# Shaping a nanobody against a HepT-like protein

An arginine on one helix of the target, a bacterial HepT-like domain-containing protein, lies within reach of all three binding loops (CDRs) of a nanobody. Acidic residues sit to one side of it, and a hydrophobic patch and a short strand lie to the other. All structures and outcomes here come from a prediction model, not from measurement, and real binding may differ.

Target sequence: MRVLGSILHDFYTCIENIFRKIAINIDDELPSDPTWHSILLNRMSLNIANIRKNVINEDLKEILYDYLRFRHIFRNVYGFKLNWDKMGHLVKSIESTHKTTNKQITEFLEFLEKMQ

Starting nanobody: QVQLQESGGGLVQAGGSLRLSCAASGNNFSRYDFGWYRQAPGKERELVASIFVGGLTVYADSVKGRFTISRDNAKNTVYLQMNSLKPEDTAVYYCAATDYEIVPENVFGPSAYAYWGQGTQVTVSS

Structure prediction before any mutation:
């Protein structure tokens, strides 16, 4: 249970770190709102005029919200018992989500190289 | 925007049961995360249970195995079934909601929830 939770936590954290680098180095802005994690994820699905196209599509964003939510639940679970109904789905789809995320990020980076 | 109204509180003997209801008015009920919080006199408001979009549920250790949170999207209602009640469960119980796309640093703290009901008193006599 905890090992699977740590894997899911680290999975989203790695993706988020990539998104943070994009926000710093391309958008020149990091969200500072207490809800900055969801603001950052949503921003990766937006076209930002005169800056960049979307990094991920809407379908992937919706999938990643579930991983983001789980990570914050897992981080704060001390003193609580989780009912893991959703966790099984996250574990089963982690490989396909990883492949889709890597594909979309790679396509975004290749697009940026063409614009240089 | 959502408005929340709790009902079902009351006086009950230890070992008894109550079912709290939280009626939500407004659009997009299925896109909200919900929680039940409680506050005993002289204590801080604490999370009892949460139910998230997608069906994940969380319970405080103090209520595990005794309380069940559920939601009915057709009725726009969240429930808290409370069994095997103890005098320590005496508190005002609050329903809370937030848009599922808002993920704060601490998803269990009361600051995670944007909308709150007025509360319903639960009193458990020994």

Numbering is sequential along each chain, not by an antibody scheme. At the start, the binder's D33 forms a salt bridge with that arginine, R69. CDR2 pairs with the target's strand, while CDR3 lies across its helices. Mutations are always in the binder, and each mutant is compared with the working design, the best so far.

## 1. T57Q + Y59N

What happens with two amide side chains in CDR2? Predicted affinity increases, and both mutations enter the working design. Positions 57 and 59 keep their backbone hydrogen bonds to the target's N83 and K81. The threonine's side-chain bond to N83 disappears, as does binder V58's contact with the target's F80, so the contacts do not explain the gain.

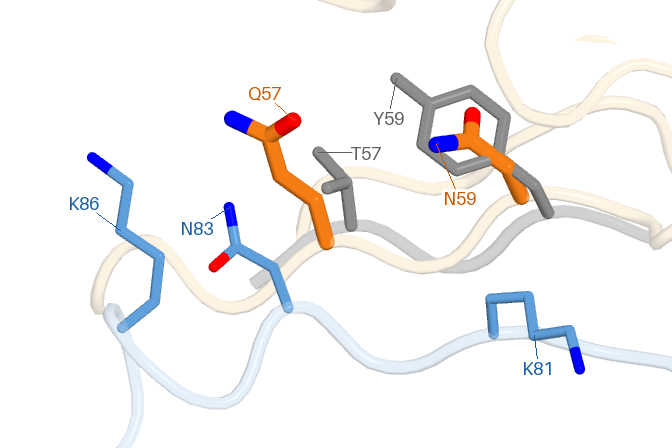
T57Q + Y59N near the target's K81, N83 and K86, with old side chains gray, new ones orange and target residues blue. Only one of the repeated predictions is pictured each time, with dashes for its possible hydrogen bonds; the description keeps to bonds found in a majority of the models.

## 2. F52R + V103Q

How do polar replacements in CDR2 and CDR3 fare? The mutant is far less likely to bind, by the model, and cannot be placed reliably. F52 rested against the target's R69 and I73, and V103 against L68, R69 and H72. Lost hydrophobic contact, or a positive charge near R69, could be responsible.

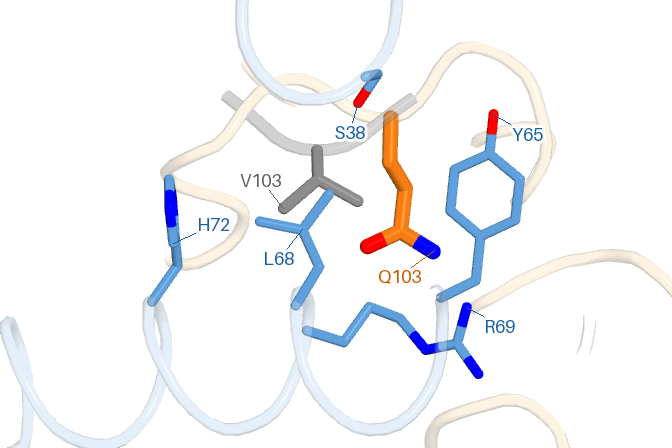
V103Q laid onto the earlier design's pose, near the target's S38, Y65, L68, R69 and H72.

## 3. P104Q

Can glutamine stand in for the CDR3 proline? Predicted affinity decreases, and the pose becomes uncertain. P104 bonded to the target's H72 through its backbone, so its ring may matter mainly for shaping the loop.

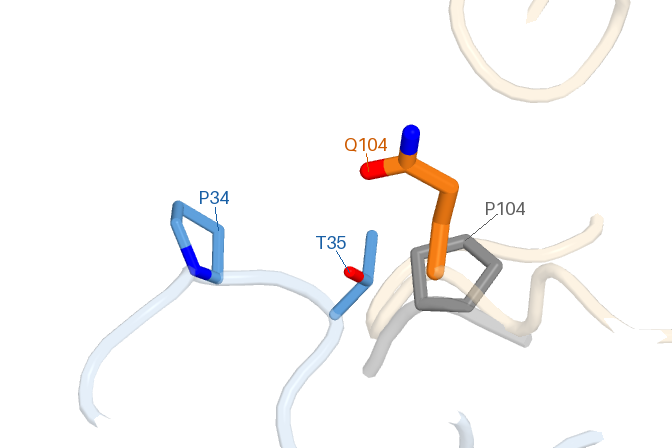
P104Q beside the target's P34 and T35.

## 4. V58Q + E105Q

What about glutamine at both 58 and 105? This is predicted to weaken binding greatly, leaving no dependable pose. V58 in CDR2 touched the target's L82, while E105 in CDR3 bonded to H37 and N76 and formed a salt bridge with R75. Glutamine is more polar than valine and lacks glutamate's charge, and either difference may count.

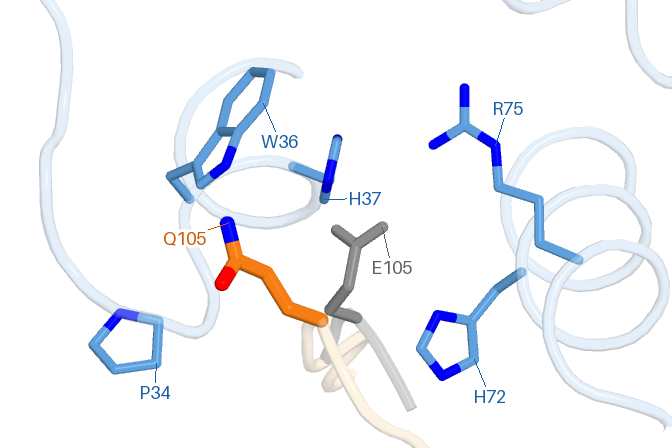
E105Q among the target's P34, W36, H37, H72 and R75.

## 5. N59T + Y100R

What do threonine in CDR2 and arginine in CDR3 do? Predicted affinity barely moves, so the working design stands. T59 keeps the backbone pairing with the target's K81. Y100 hydrogen-bonded to the target's E62 and lay against Y65 and R69. R100 gives up that packing and forms a salt bridge with D66, but nears the like-charged R69, so gains and losses may cancel.

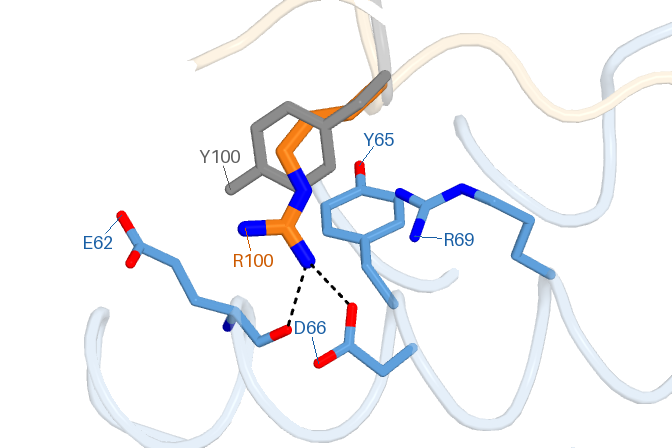
Y100R with the target's E62, Y65, D66 and R69.

## 6. Q57T + V58L

Suppose 57 returns to threonine and 58 grows to leucine? By the model, binding becomes much less likely, with no trustworthy placement. Q57 paired with the target's N83, and V58 touched L82. Since the starting design accommodates threonine, suspicion falls on leucine, whose shape may not suit the strand.

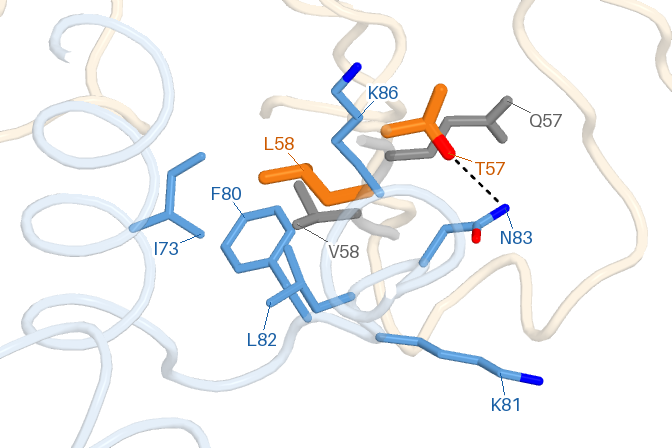
Q57T + V58L by the target's I73, F80, K81, L82, N83 and K86.

## 7. N59D + Y100L

How do aspartate at 59 and leucine at 100 compare? Predicted affinity decreases sharply, and the model settles on no arrangement. Leucine cannot make Y100's hydrogen bond to the target's E62, while aspartate adds a charge where N59 paired with K81. Their effects cannot be separated here.

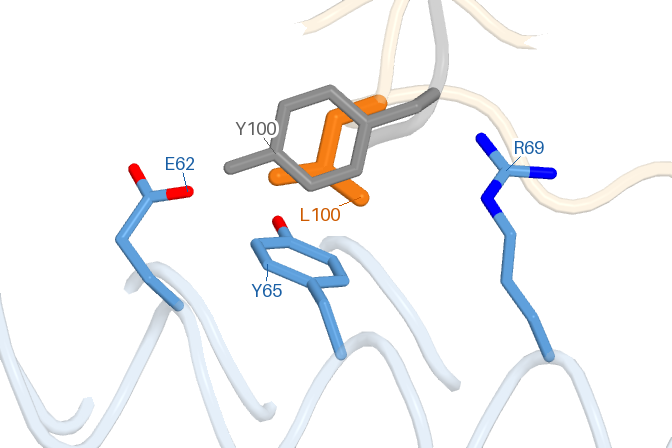
Y100L near the target's E62, Y65 and R69.

## 8. Y100R

What does arginine at 100 do alone? Predicted binding is essentially unchanged, and tyrosine stays. R100 forms salt bridges with the target's E62 and D66 but loses the ring's contact with Y65 and R69, apparently an even trade. This suggests that N59T made little difference in mutant 5.

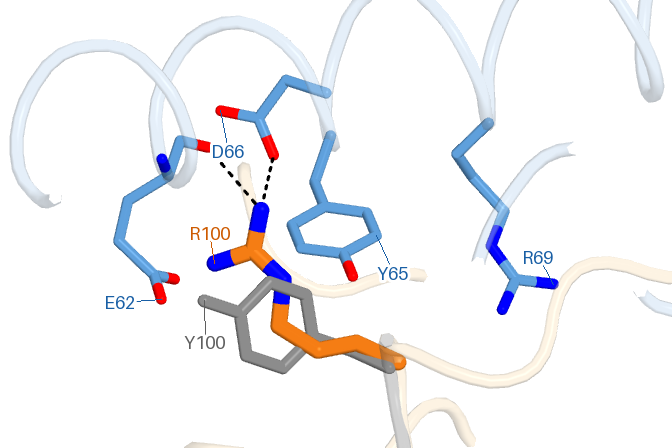
Y100R alone, with the target's E62, Y65, D66 and R69.

## 9. E101T

What if this CDR3 glutamate becomes threonine? The mutation is predicted to strengthen binding and joins the working design. E101 sat close to the target's E62, another negative charge. Threonine keeps the backbone bond to S38 and the contact with Y65, so relief of repulsion is the likely reason. The binder's Q57 also engages the target's N83 more closely.

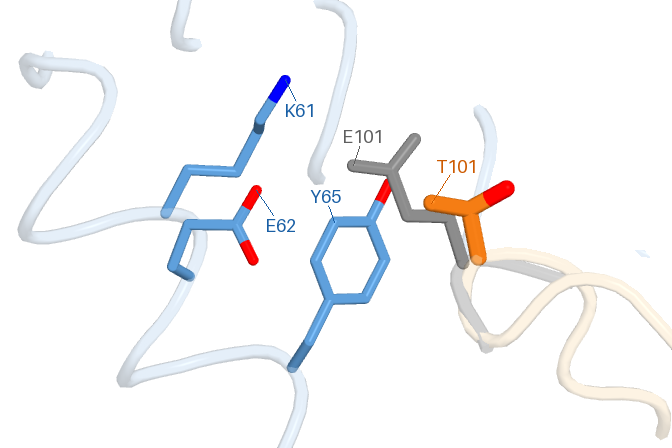
E101T beside the target's K61, E62 and Y65.

## 10. G55L + E105D

What follows from a larger residue at 55 and a shorter acid at 105? Predicted affinity decreases steeply. In CDR2, L55 only grazes the target's K86, much as glycine did, though it may restrict the loop. D105 keeps the bonds to the target's H37 and N76 but loses the R75 salt bridge. The binder's R31 also loses its salt bridge with E62, and Q57 loosens its hold on N83.

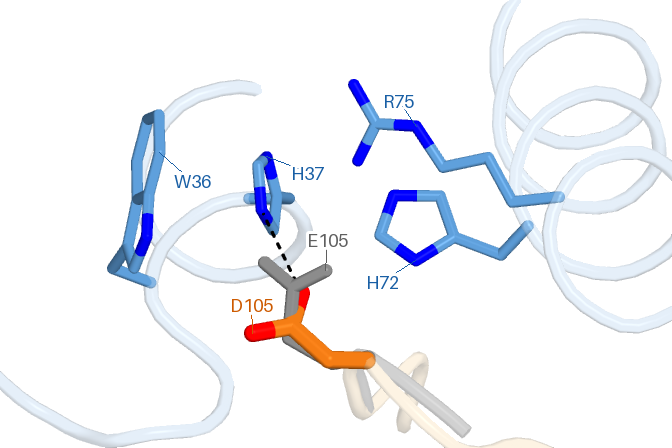
E105D with the target's W36, H37, H72 and R75.

## 11. V107S + F108P

How does CDR3 respond to serine and proline here? The model finds this mutant far less likely to bind and cannot position it with confidence. V107 covered the target's H72 and I73, and F108 covered I73, N76 and F80. The replacements offer less hydrophobic surface, and proline may also bend the loop.

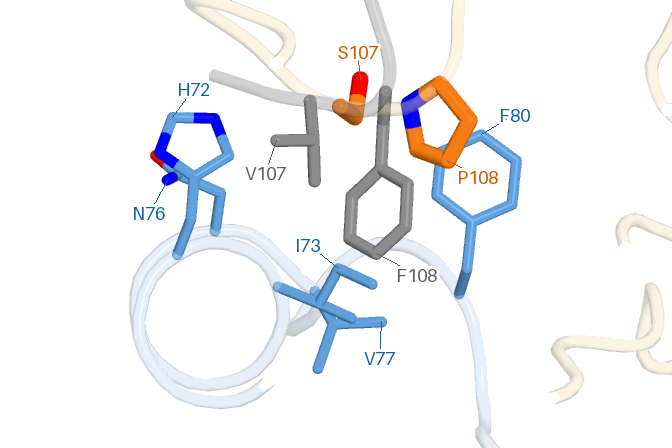
V107S + F108P near the target's H72, I73, N76, V77 and F80.

## 12. V103R

Does arginine suit position 103? It is predicted to weaken binding severely, with no reliable pose. Valine nestled among the target's L68, R69 and H72. A long, positive side chain probably crowds this pocket and repels R69.

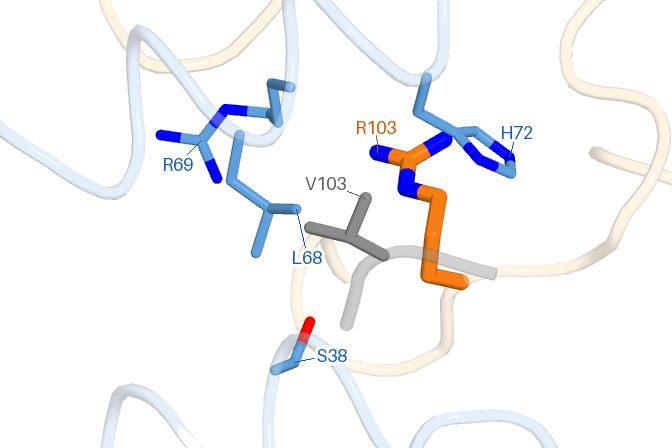
V103R among the target's S38, L68, R69 and H72.

## 13. V58R

And arginine at 58? Predicted affinity decreases greatly, and the placement is uncertain. In the working design, V58 lies against the target's F80 and L82. Together with the glutamine and leucine mutants, this suggests a need for a side chain that is both small and hydrophobic.

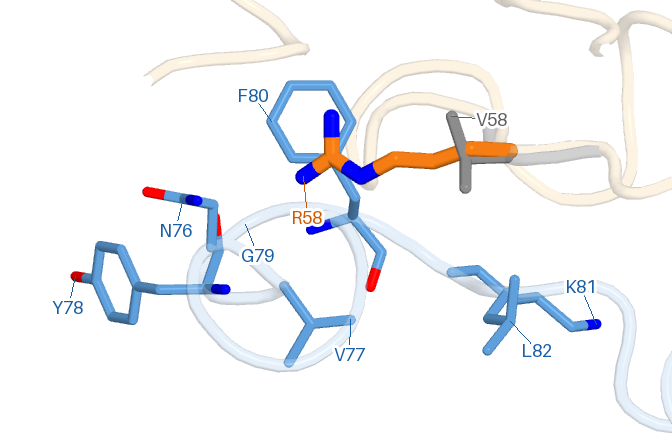
V58R laid onto the earlier design's pose, along the target's N76 to L82, including F80.

## 14. F52Y + Y100R

What happens when arginine at 100 comes with tyrosine at 52? The mutant is more likely to bind, by the model, and becomes the working design. F52 was touching only the target's I73, whereas Y52 reaches R69 too. R100 forms salt bridges with E62 and D66 while keeping contact with Y65.

CDR2 also shifts: G54, L56 and Q57 gain contacts with the target's H89, L90 and K86, respectively, while V53's bond to R69 and some of Q57's contact with N83 are lost. Y100R was neutral earlier, which hints at a role for F52Y, but the pair may act together.

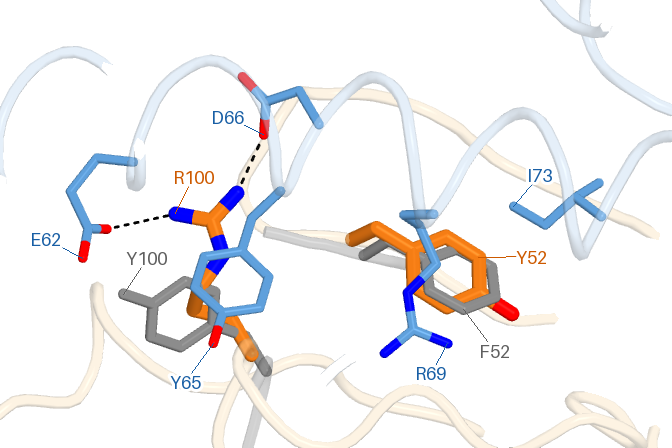
F52Y + Y100R with the target's E62, Y65, D66, R69 and I73.

## 15. V103I

What does one extra carbon at 103 do? Predicted affinity increases, and isoleucine is carried forward. It touches the same target residues as valine, S38, L68, R69 and H72, and presumably fills the space better. The gain comes despite the loss of binder P104's backbone bond to H72.

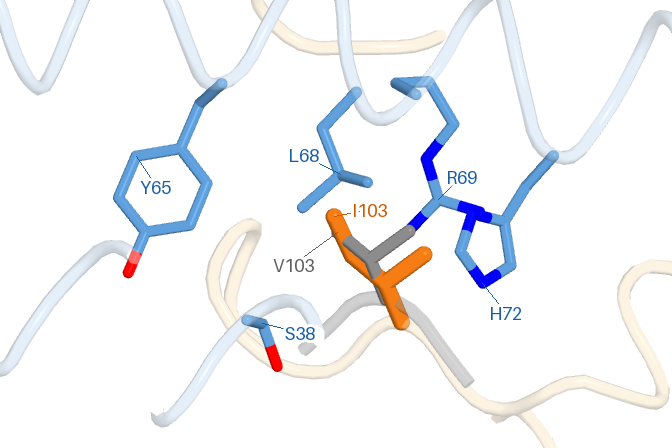
V103I among the target's S38, Y65, L68, R69 and H72.

## 16. Y52F + I103V

What if both positions revert? Binding is predicted to weaken markedly. F52 still meets the target's R69 and I73, and V103 still occupies its pocket. However, binder G54 loses its bond to H89, and L56 and Q57 lose contact with R69 and K86. Several polar links return, including binder E105's salt bridge with R75, but they apparently cannot replace the closer fit.

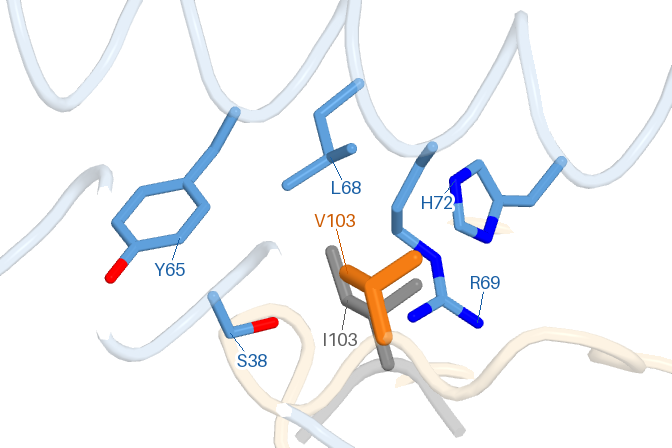
I103V with the target's S38, Y65, L68, R69 and H72.

## 17. Y52N + I103L

How do asparagine and leucine fare at these positions? By the model, the mutant is much less likely to bind. N52 only brushes the target's D66 and R69 and leaves I73. L103 stays in the pocket and also reaches Y65. Binder G54 loses H89, and L56 trades R69 and F70 for K86. The missing aromatic ring is a plausible cause, though leucine's different branching may contribute.

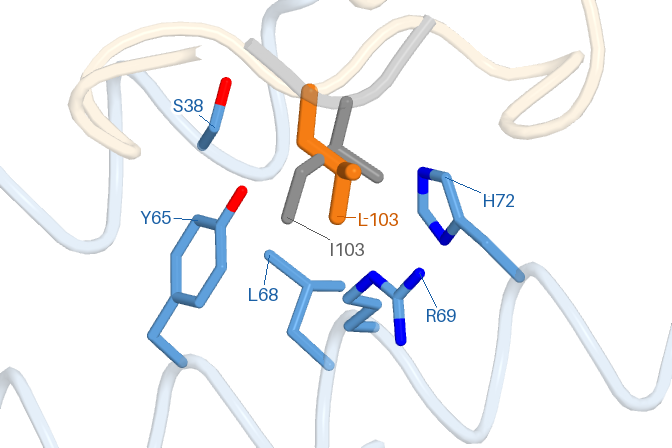
I103L with the target's S38, Y65, L68, R69 and H72.

## What this target wants

The best design is mutant 15, carrying F52Y + T57Q + Y59N + Y100R + E101T + V103I. It is far more likely to bind than the start, by the model, and its interface is confidently predicted.

Its sequence: QVQLQESGGGLVQAGGSLRLSCAASGNNFSRYDFGWYRQAPGKERELVASIYVGGLQVNADSVKGRFTISRDNAKNTVYLQMNSLKPEDTAVYYCAATDRTIIPENVFGPSAYAYWGQGTQVTVSS

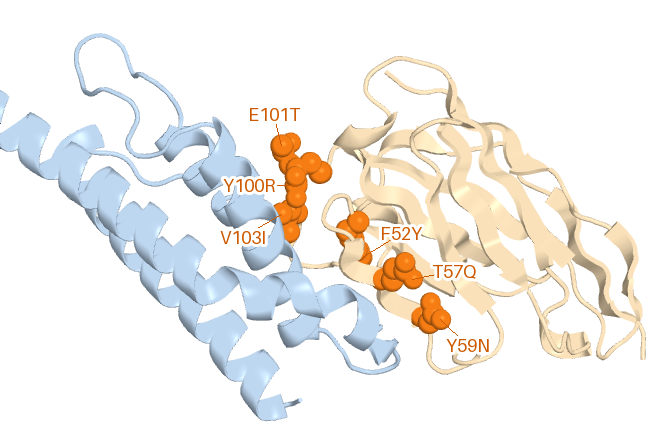
The final complex, with the target pale blue, the binder pale orange and side chains that differ from the start as orange spheres.

The predictions favor hydrophobic side chains of the right shape around the target's R69, H72, I73 and F80. On the binder, that means an aromatic ring at 52, preferably tyrosine, isoleucine at 103 and valine at 58, with L56, V107 and F108 retained. Binder positions 57 and 59 pair with the target's strand through their backbones, and glutamine and asparagine serve well there.

Around this core, the predictions favor complementary charges: binder D33 against R69, and R31 and R100 toward the acidic E62 and D66 patch, with a neutral residue at 101. They also favor keeping P104 and E105, although 105 was only changed in pairs. They disfavor an acid beside the target's E62, long polar or charged side chains at binder positions 58 and 103, and stripping hydrophobic surface from CDR3.